Engineer: How does a nanobody grip a site where greasy side chains sit among charged ones and exposed backbone? The target is a Roadblock/LAMTOR2 domain-containing protein from a Thermoplasmatota archaeon.

Target: MEAIALTSKNGVPIASYMEREEENESFSTLSATIFGASEVIFSGFEKKNPNLVMGDSDDTVLLIRELGTNAVLSMLGDAEHKEELIDKIDEMVSEIDILQKASEIKEVLKK

Starting nanobody: QVQLQESGGGLVQPGGSLRLSCAASGTNVRYSFLGWYRQAPGKERELVASIISNGSTDYAESVEGRFTISRDNVKNTLYLQMNSLKPEDTAMYYCRDFLLMSWGQGTQVTVSS

Predicted complex (target, then binder):
């Protein structure tokens, strides 16, 4: 896994882990922008909001999941492990949602 | 693999101060979503303070004004400065990385006369 980021829907980075730290702000901001653009497309066709946006190439997969109403969780990794990465991002979203419902991190994620 | 290692706990008298440290490896505290939890005997683990990538902090009501979370990006270390300590602050203190779901081993703080 080359990158993971938690970003507000406004594009403000909350947290990240990545080997190429110089890409931190662009990865976080562009991931939120991609998800926001997908929301506009789905809304334009009168469809429910997207849950997952995926970019898939020969060697790389980008996964962007909605997290609550205010944030996105993004991953970039090896396409060879695509199904494992999909399971992992789903698990992470579920656990962070539990923390939000318990109100442990609700105020921090609004920022 | 992220590793978090707390230190700086100990025995202190009421009104005293301690600074807890959480040395991180496998992650960069500059970009991390980190927090301090505590667990007193017979109680559930509770969030005490948190800090996100842009430096914004949040505190439990019971410690606000007395505790300060901070980080040193050069040493890759998270801190909790605890002032005006009370017997009620007695607990095992843990640091956590929220994004990677990692915990430290804990450090004991005992406030007793």
């Amino acid at each position: 896994m080359e990158a993971i980021a938690l970003t507000s829907k406004n594009g403000v980075p909350i947290a990240s882990y990545m080997e190429r730290e110089e890409e931190n702000e662009s990865f976080s901001t562009l991931s939120a922008t991609i998800f926001g653009a997908s929301e506009v497309i789905f809304s334009g066709f009168e469809k429910k909001n997207p849950n997952l946006v995926m970019g898939d190439s020969d060697d790389t997969v980008l996964l962007i999941r909605e997290l609550g109403t205010n944030a996105v969780l993004s991953m970039l990794g090896d396409a060879e492990h695509k199904e494992e990465l999909i399971d992992k991002i789903d698990e992470m979203v579920s656990e962070i949602d539990i923390l939000q419902k318990a109100s442990e991190i609700k105020e921090v994620l609004k920022k | 693999q992220v590793q978090l290692q707390e230190s700086g706990g100990g025995l202190v008298q009421p009104g005293g101060s301690l600074r807890l440290s959480c040395a991180a490896s496998g992650t960069n505290v500059r970009y991390s979503f980190l927090g301090w939890y505590r667990q007193a005997p017979g109680k559930e683990r509770e969030l005490v303070a948190s800090i996100i990538s842009n430096g914004s902090t949040d505190y439990a009501e019971s410690v606000e004004g007395r505790f300060t979370i901070s980080r040193d990006n050069v040493k890759n270390t998270l801190y909790l400065q605890m002032n005006s300590l009370k017997p009620e602050d007695t607990a095992m203190y843990y640091c956590r990385d929220f994004l990677l779901m990692s915990w430290g081993q804990g450090t004991q703080v005992t406030v007793s006369s």

Analyst: It has to cover nonpolar surface while giving buried polar groups partners. Every structure and binding effect here is computed, not measured. Numbering runs sequentially along each chain, with no antibody scheme.

Engineer: In the binder, phenylalanine 33 to valine, asparagine 54 to aspartate and serine 56 to glycine: keep, cut or indifferent?

Analyst: Cut; predicted binding worsens sharply, with no reliable pose. Phe33 in CDR1 rests against target Ile14, Ile105 and Val108, a patch valine may be too small to fill. The two CDR2 residues only graze the target.

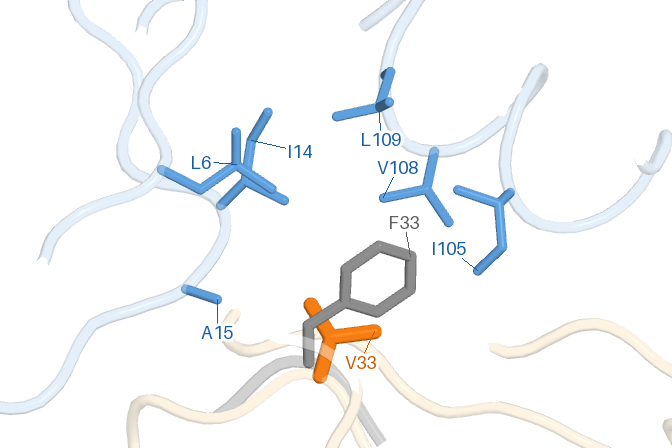
Phenylalanine 33 to valine near target Ile14, Ile105 and Val108, with the old side chain gray, the new orange and the target blue. Dashes in these pictures mark polar contacts in a single prediction; only those that persist from model to model count as bonds in the text.

Engineer: With tyrosine 31 to aspartate, phenylalanine 33 to tryptophan and serine 53 to leucine, is binding weaker or stronger?

Analyst: Much weaker, most likely, and the pose is uncertain. Binder Tyr31 and Ser53 make backbone hydrogen bonds with target Ser16 and Ile14, respectively. Extra bulk could disturb that pairing, and aspartate might repel target Glu21.

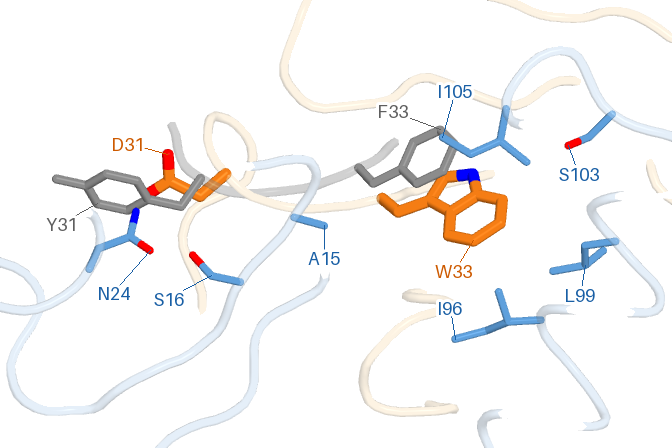
Phenylalanine 33 to tryptophan and tyrosine 31 to aspartate, with target Ser16, Asn24 and Ile105.

Engineer: What is the expected effect of tyrosine 31 to glutamate, phenylalanine 98 to isoleucine and leucine 100 to phenylalanine?

Analyst: Expected to diminish binding. Glu31 keeps the backbone bond but loses tyrosine's packing on target Glu21 and Asn24, and binder Asn28 loses its bond to Glu21, perhaps through repulsion between the acids. In CDR3, Ile98 loosens on target Ile105, although Phe100 gains contacts.

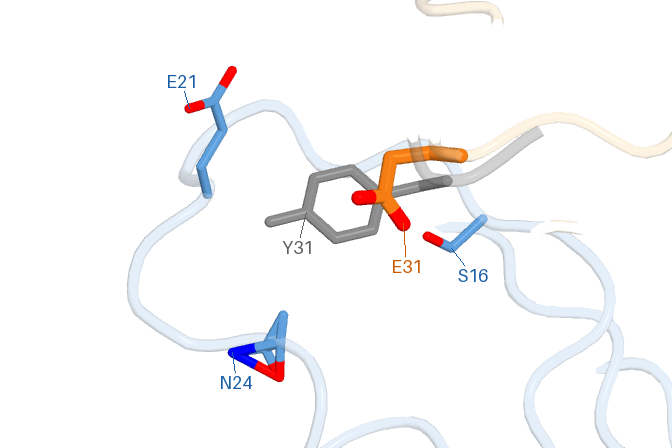
Tyrosine 31 to glutamate beside target Ser16, Glu21 and Asn24.

Engineer: Your call on asparagine 28 to phenylalanine, phenylalanine 33 to lysine and isoleucine 52 to tyrosine?

Analyst: Cut; modelled binding falls steeply, without a trustworthy pose. Phenylalanine cannot replace Asn28's hydrogen bond, and lysine would bury a charge. Tyrosine may crowd target Ile14 and Val108, where Ile52 sits.

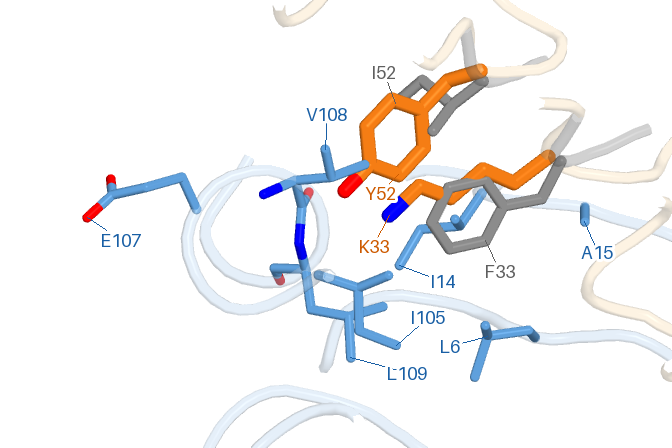
Phenylalanine 33 to lysine and isoleucine 52 to tyrosine, overlaid on the earlier pose near target Ile14 and Val108.

Engineer: Asparagine 28 to serine, isoleucine 52 to arginine and serine 56 to threonine: weaker or stronger?

Analyst: Probably far weaker; no dependable pose emerges. Arginine seems ill suited to Ile52's greasy seat, and serine may fall short of target Glu21.

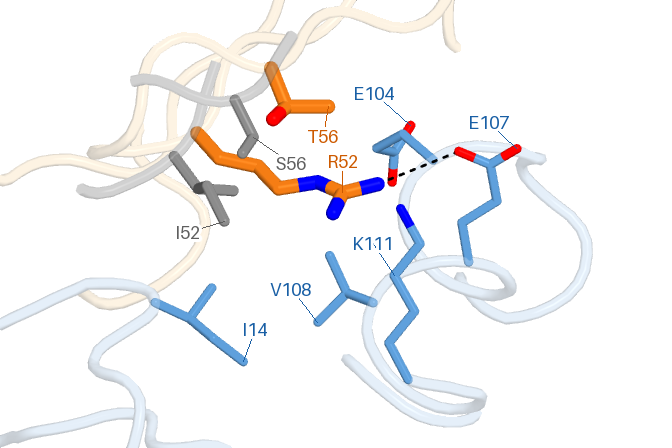
Isoleucine 52 to arginine and serine 56 to threonine, with target Ile14, Val108 and Lys111.

Engineer: What should I expect from isoleucine 52 to valine, arginine 96 to tyrosine and leucine 99 to phenylalanine?

Analyst: Reduced predicted binding, and a shifted pose. Binder Leu99 lies against target Ile4, Ala15, Ser16 and Met92. Phenylalanine there trades Met92 for Leu6 and Leu73, and Tyr96 bonds to target Glu95. But Val52 loses target Val108, and Phe33 loses both Ile14 and Val108, which may outweigh the gains.

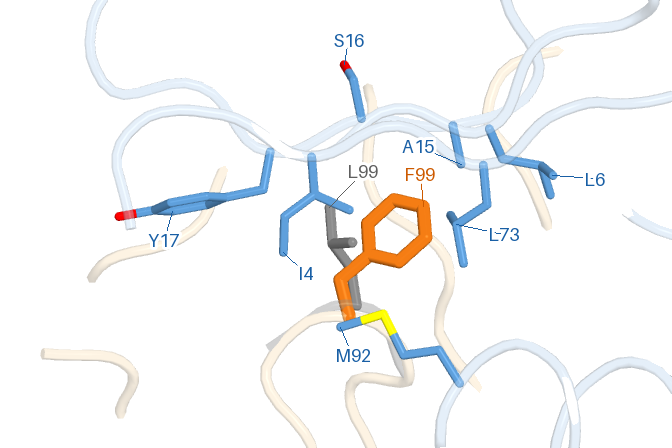
Leucine 99 to phenylalanine near target Ile4, Leu6 and Leu73, with the old binder overlaid on the new pose.

Engineer: Keep or cut threonine 27 to isoleucine, asparagine 28 to arginine and tyrosine 31 to histidine?

Analyst: Keep; predicted binding improves, making this the incumbent. Ile27 packs against target Tyr17, which threonine only brushed. Arg28 turns the hydrogen bond with target Glu21 into a salt bridge and reaches Met18's backbone. His31 adds hydrogen bonds to Glu21 and Asn24. Any of these could contribute.

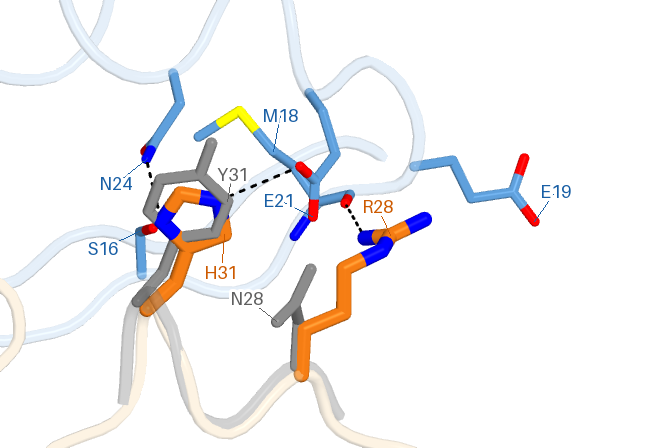
Tyrosine 31 to histidine and asparagine 28 to arginine, with target Met18, Glu21 and Asn24.

Engineer: Is phenylalanine 33 to tyrosine, serine 53 to asparagine and threonine 57 to proline weaker or stronger than that incumbent?

Analyst: Much weaker, most likely. Tyr33 and Asn53 preserve the old contacts, and Pro57 loses only a faint touch on target Lys111, so contacts hardly explain it. A buried hydroxyl or a proline-strained backbone might.

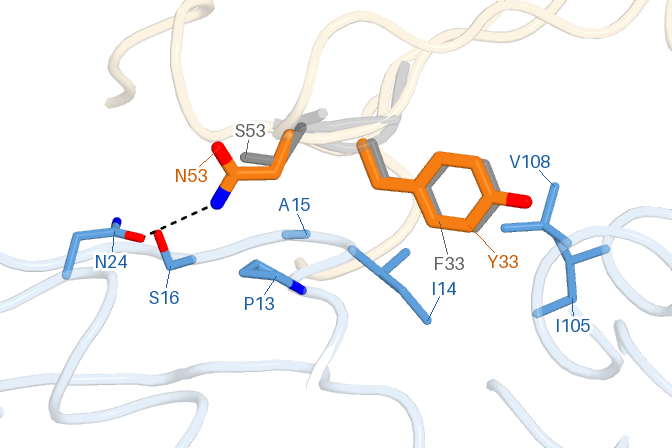
Phenylalanine 33 to tyrosine and serine 53 to asparagine, with target Pro13, Ile14 and Val108.

Engineer: The expected effect of serine 50 to leucine, serine 56 to threonine and leucine 99 to glutamine?

Analyst: Expected to diminish binding greatly, leaving the pose unresolved. Glutamine would put an amide in Leu99's largely nonpolar pocket. Leucine may need more room than Ser50 has beside target Val108.

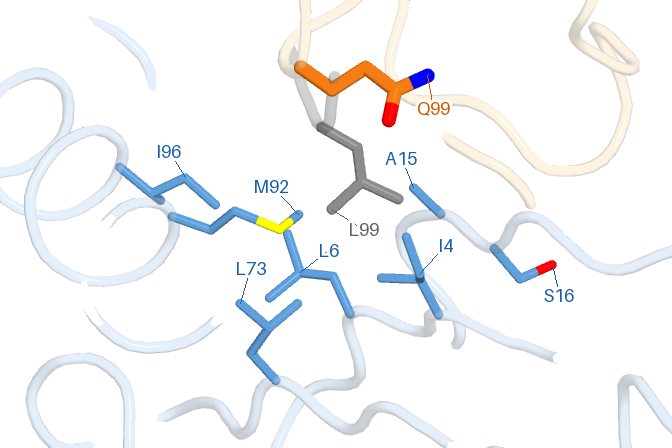
Leucine 99 to glutamine, overlaid on the earlier pose near target Ile4, Ala15 and Met92.

Engineer: A call on histidine 31 to glutamine, aspartate 58 to alanine and phenylalanine 98 to tyrosine?

Analyst: Cut; computed binding worsens greatly. Gln31 loses histidine's side-chain hydrogen bonds and its packing on target Asn24, while Tyr98 leaves target Ile105. Both losses plausibly matter; position 58 makes little contact either way.

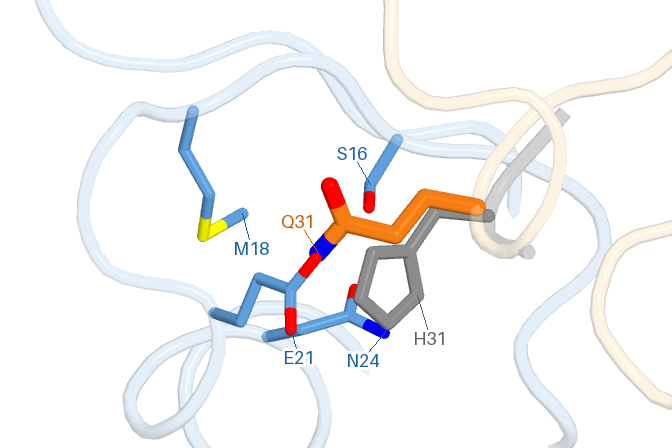
Histidine 31 to glutamine beside target Ser16, Glu21 and Asn24.

Engineer: Phenylalanine 33 to valine, isoleucine 52 to leucine and arginine 96 to phenylalanine: weaker or stronger?

Analyst: Probably far weaker, with no credible pose. Phe33 and Ile52 share target Ile14 and Val108, so shrinking one and reshaping the other may spoil their joint fit. Binder Arg96's packing on target Leu99 could also suffer.

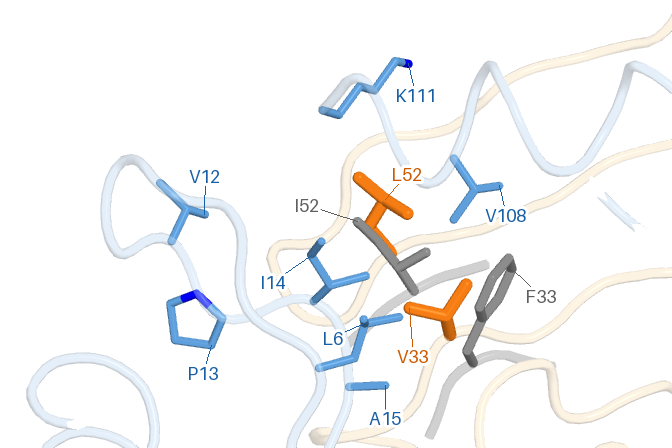
Phenylalanine 33 to valine and isoleucine 52 to leucine, with target Ile14 and Val108.

Engineer: What do you expect of arginine 28 to serine, phenylalanine 33 to tyrosine and leucine 99 to arginine?

Analyst: A large predicted loss, and an unsettled pose. Serine forfeits the salt bridge with target Glu21, while the other mutations bring a hydroxyl and a charge to greasy surfaces.

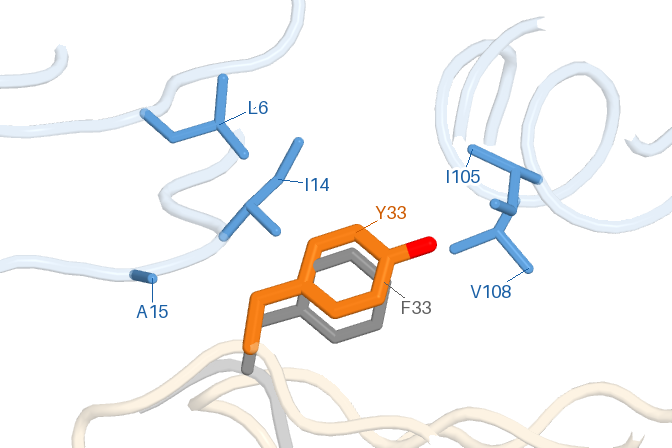
Phenylalanine 33 to tyrosine near target Ile14, Ile105 and Val108.

Engineer: Keep or cut histidine 31 to tyrosine, serine 32 to alanine and leucine 99 to valine?

Analyst: Keep; modelled binding improves, giving a new incumbent. Tyr31 gives up histidine's side-chain bonds but keeps the packing. Ala32, where serine only skimmed the target, now meets target Tyr17, and Val99 trades leucine's contacts for Leu6 and Tyr17. Binder Asp97 and Phe33's backbone also hydrogen-bond to Tyr17. The smaller side chain at 99 may make room for that ring, though no design isolates it.

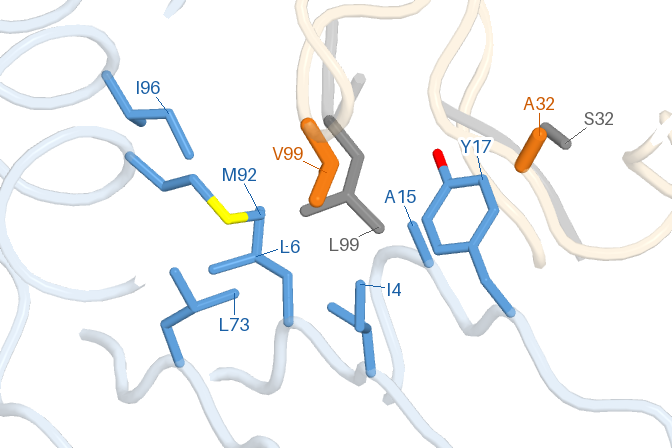
Leucine 99 to valine and serine 32 to alanine, with target Leu6, Ala15 and Tyr17.

Engineer: Alanine 32 to leucine, aspartate 58 to histidine and methionine 101 to arginine: weaker or stronger?

Analyst: Much weaker, most likely, without a convincing pose. Leucine may crowd target Tyr17, and arginine may cover target Ile96 poorly compared with Met101, despite Glu95 nearby. Removing Asp58's charge from beside target Glu107 does not rescue the design.

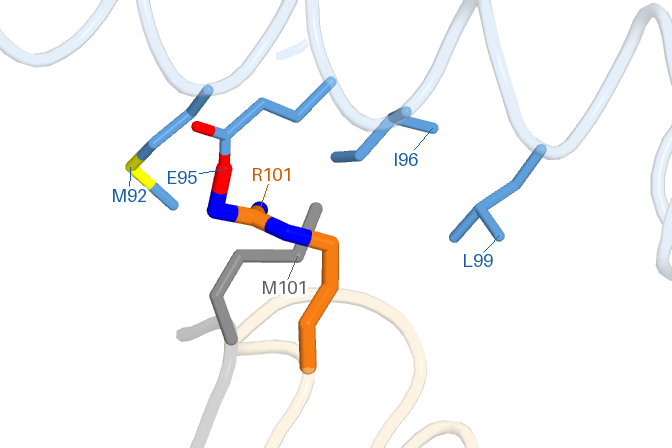
Methionine 101 to arginine near target Met92, Glu95 and Ile96.

Engineer: The expected effect of phenylalanine 33 to tyrosine, serine 53 to arginine and aspartate 97 to glutamate?

Analyst: Expected to diminish binding sharply, which the contacts don't explain. Tyr33 and Glu97 retain theirs, and Arg53 adds bonds to target Ser16 and Asn24, though binder Phe98 leaves target Leu99. Burying tyrosine's hydroxyl is again a possible cost.

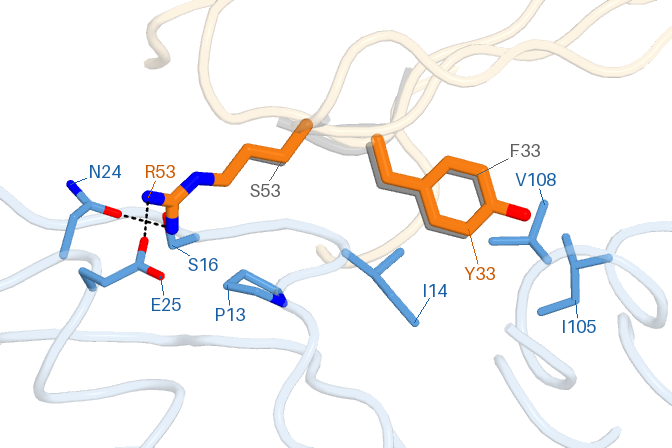
Phenylalanine 33 to tyrosine and serine 53 to arginine, with target Ile14, Ser16 and Asn24.

Engineer: Your call on isoleucine 27 to threonine, arginine 28 to asparagine and isoleucine 52 to threonine?

Analyst: Cut; predicted binding worsens. Thr27 loosens on target Tyr17, and the Glu21 salt bridge reverts to a hydrogen bond. Thr52 keeps isoleucine's contacts but is more polar, so all three may cost something.

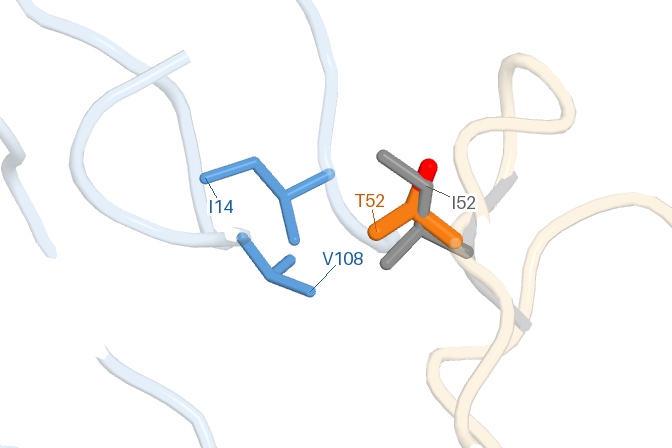
Isoleucine 52 to threonine against target Ile14 and Val108.

Engineer: Which design comes out best?

Analyst: The incumbent carrying Ile27, Arg28, Ala32 and Val99, with Tyr31 restored. It is predicted to bind far better than the start, through a confidently modelled interface.

Final nanobody: QVQLQESGGGLVQPGGSLRLSCAASGIRVRYAFLGWYRQAPGKERELVASIISNGSTDYAESVEGRFTISRDNVKNTLYLQMNSLKPEDTAMYYCRDFVLMSWGQGTQVTVSS

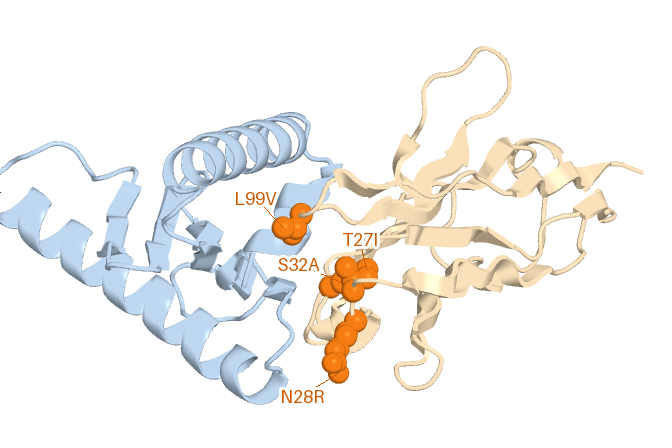
The final complex, target pale blue and binder pale orange, with side chains that differ from the start as orange spheres.

Engineer: So what does this target want?

Analyst: The predictions favor binder Phe33 and Ile52 over target Ile14 and Val108, with Phe98 on Ile105 and Met101 on Ile96. Backbone bonds from binder 31 and 53 hold the target's strand. Around target Tyr17, they favor nonpolar Ile27, small Ala32 and Val99, and hydrogen-bonding Asp97. Near target Glu21, they favor arginine at 28 and a tyrosine or histidine ring at 31.

They disfavor acids at 31, bulk at 32, polar or charged groups at 52 and 99, and every replacement tried at 33. Because the mutations come in groups, these preferences remain inferences.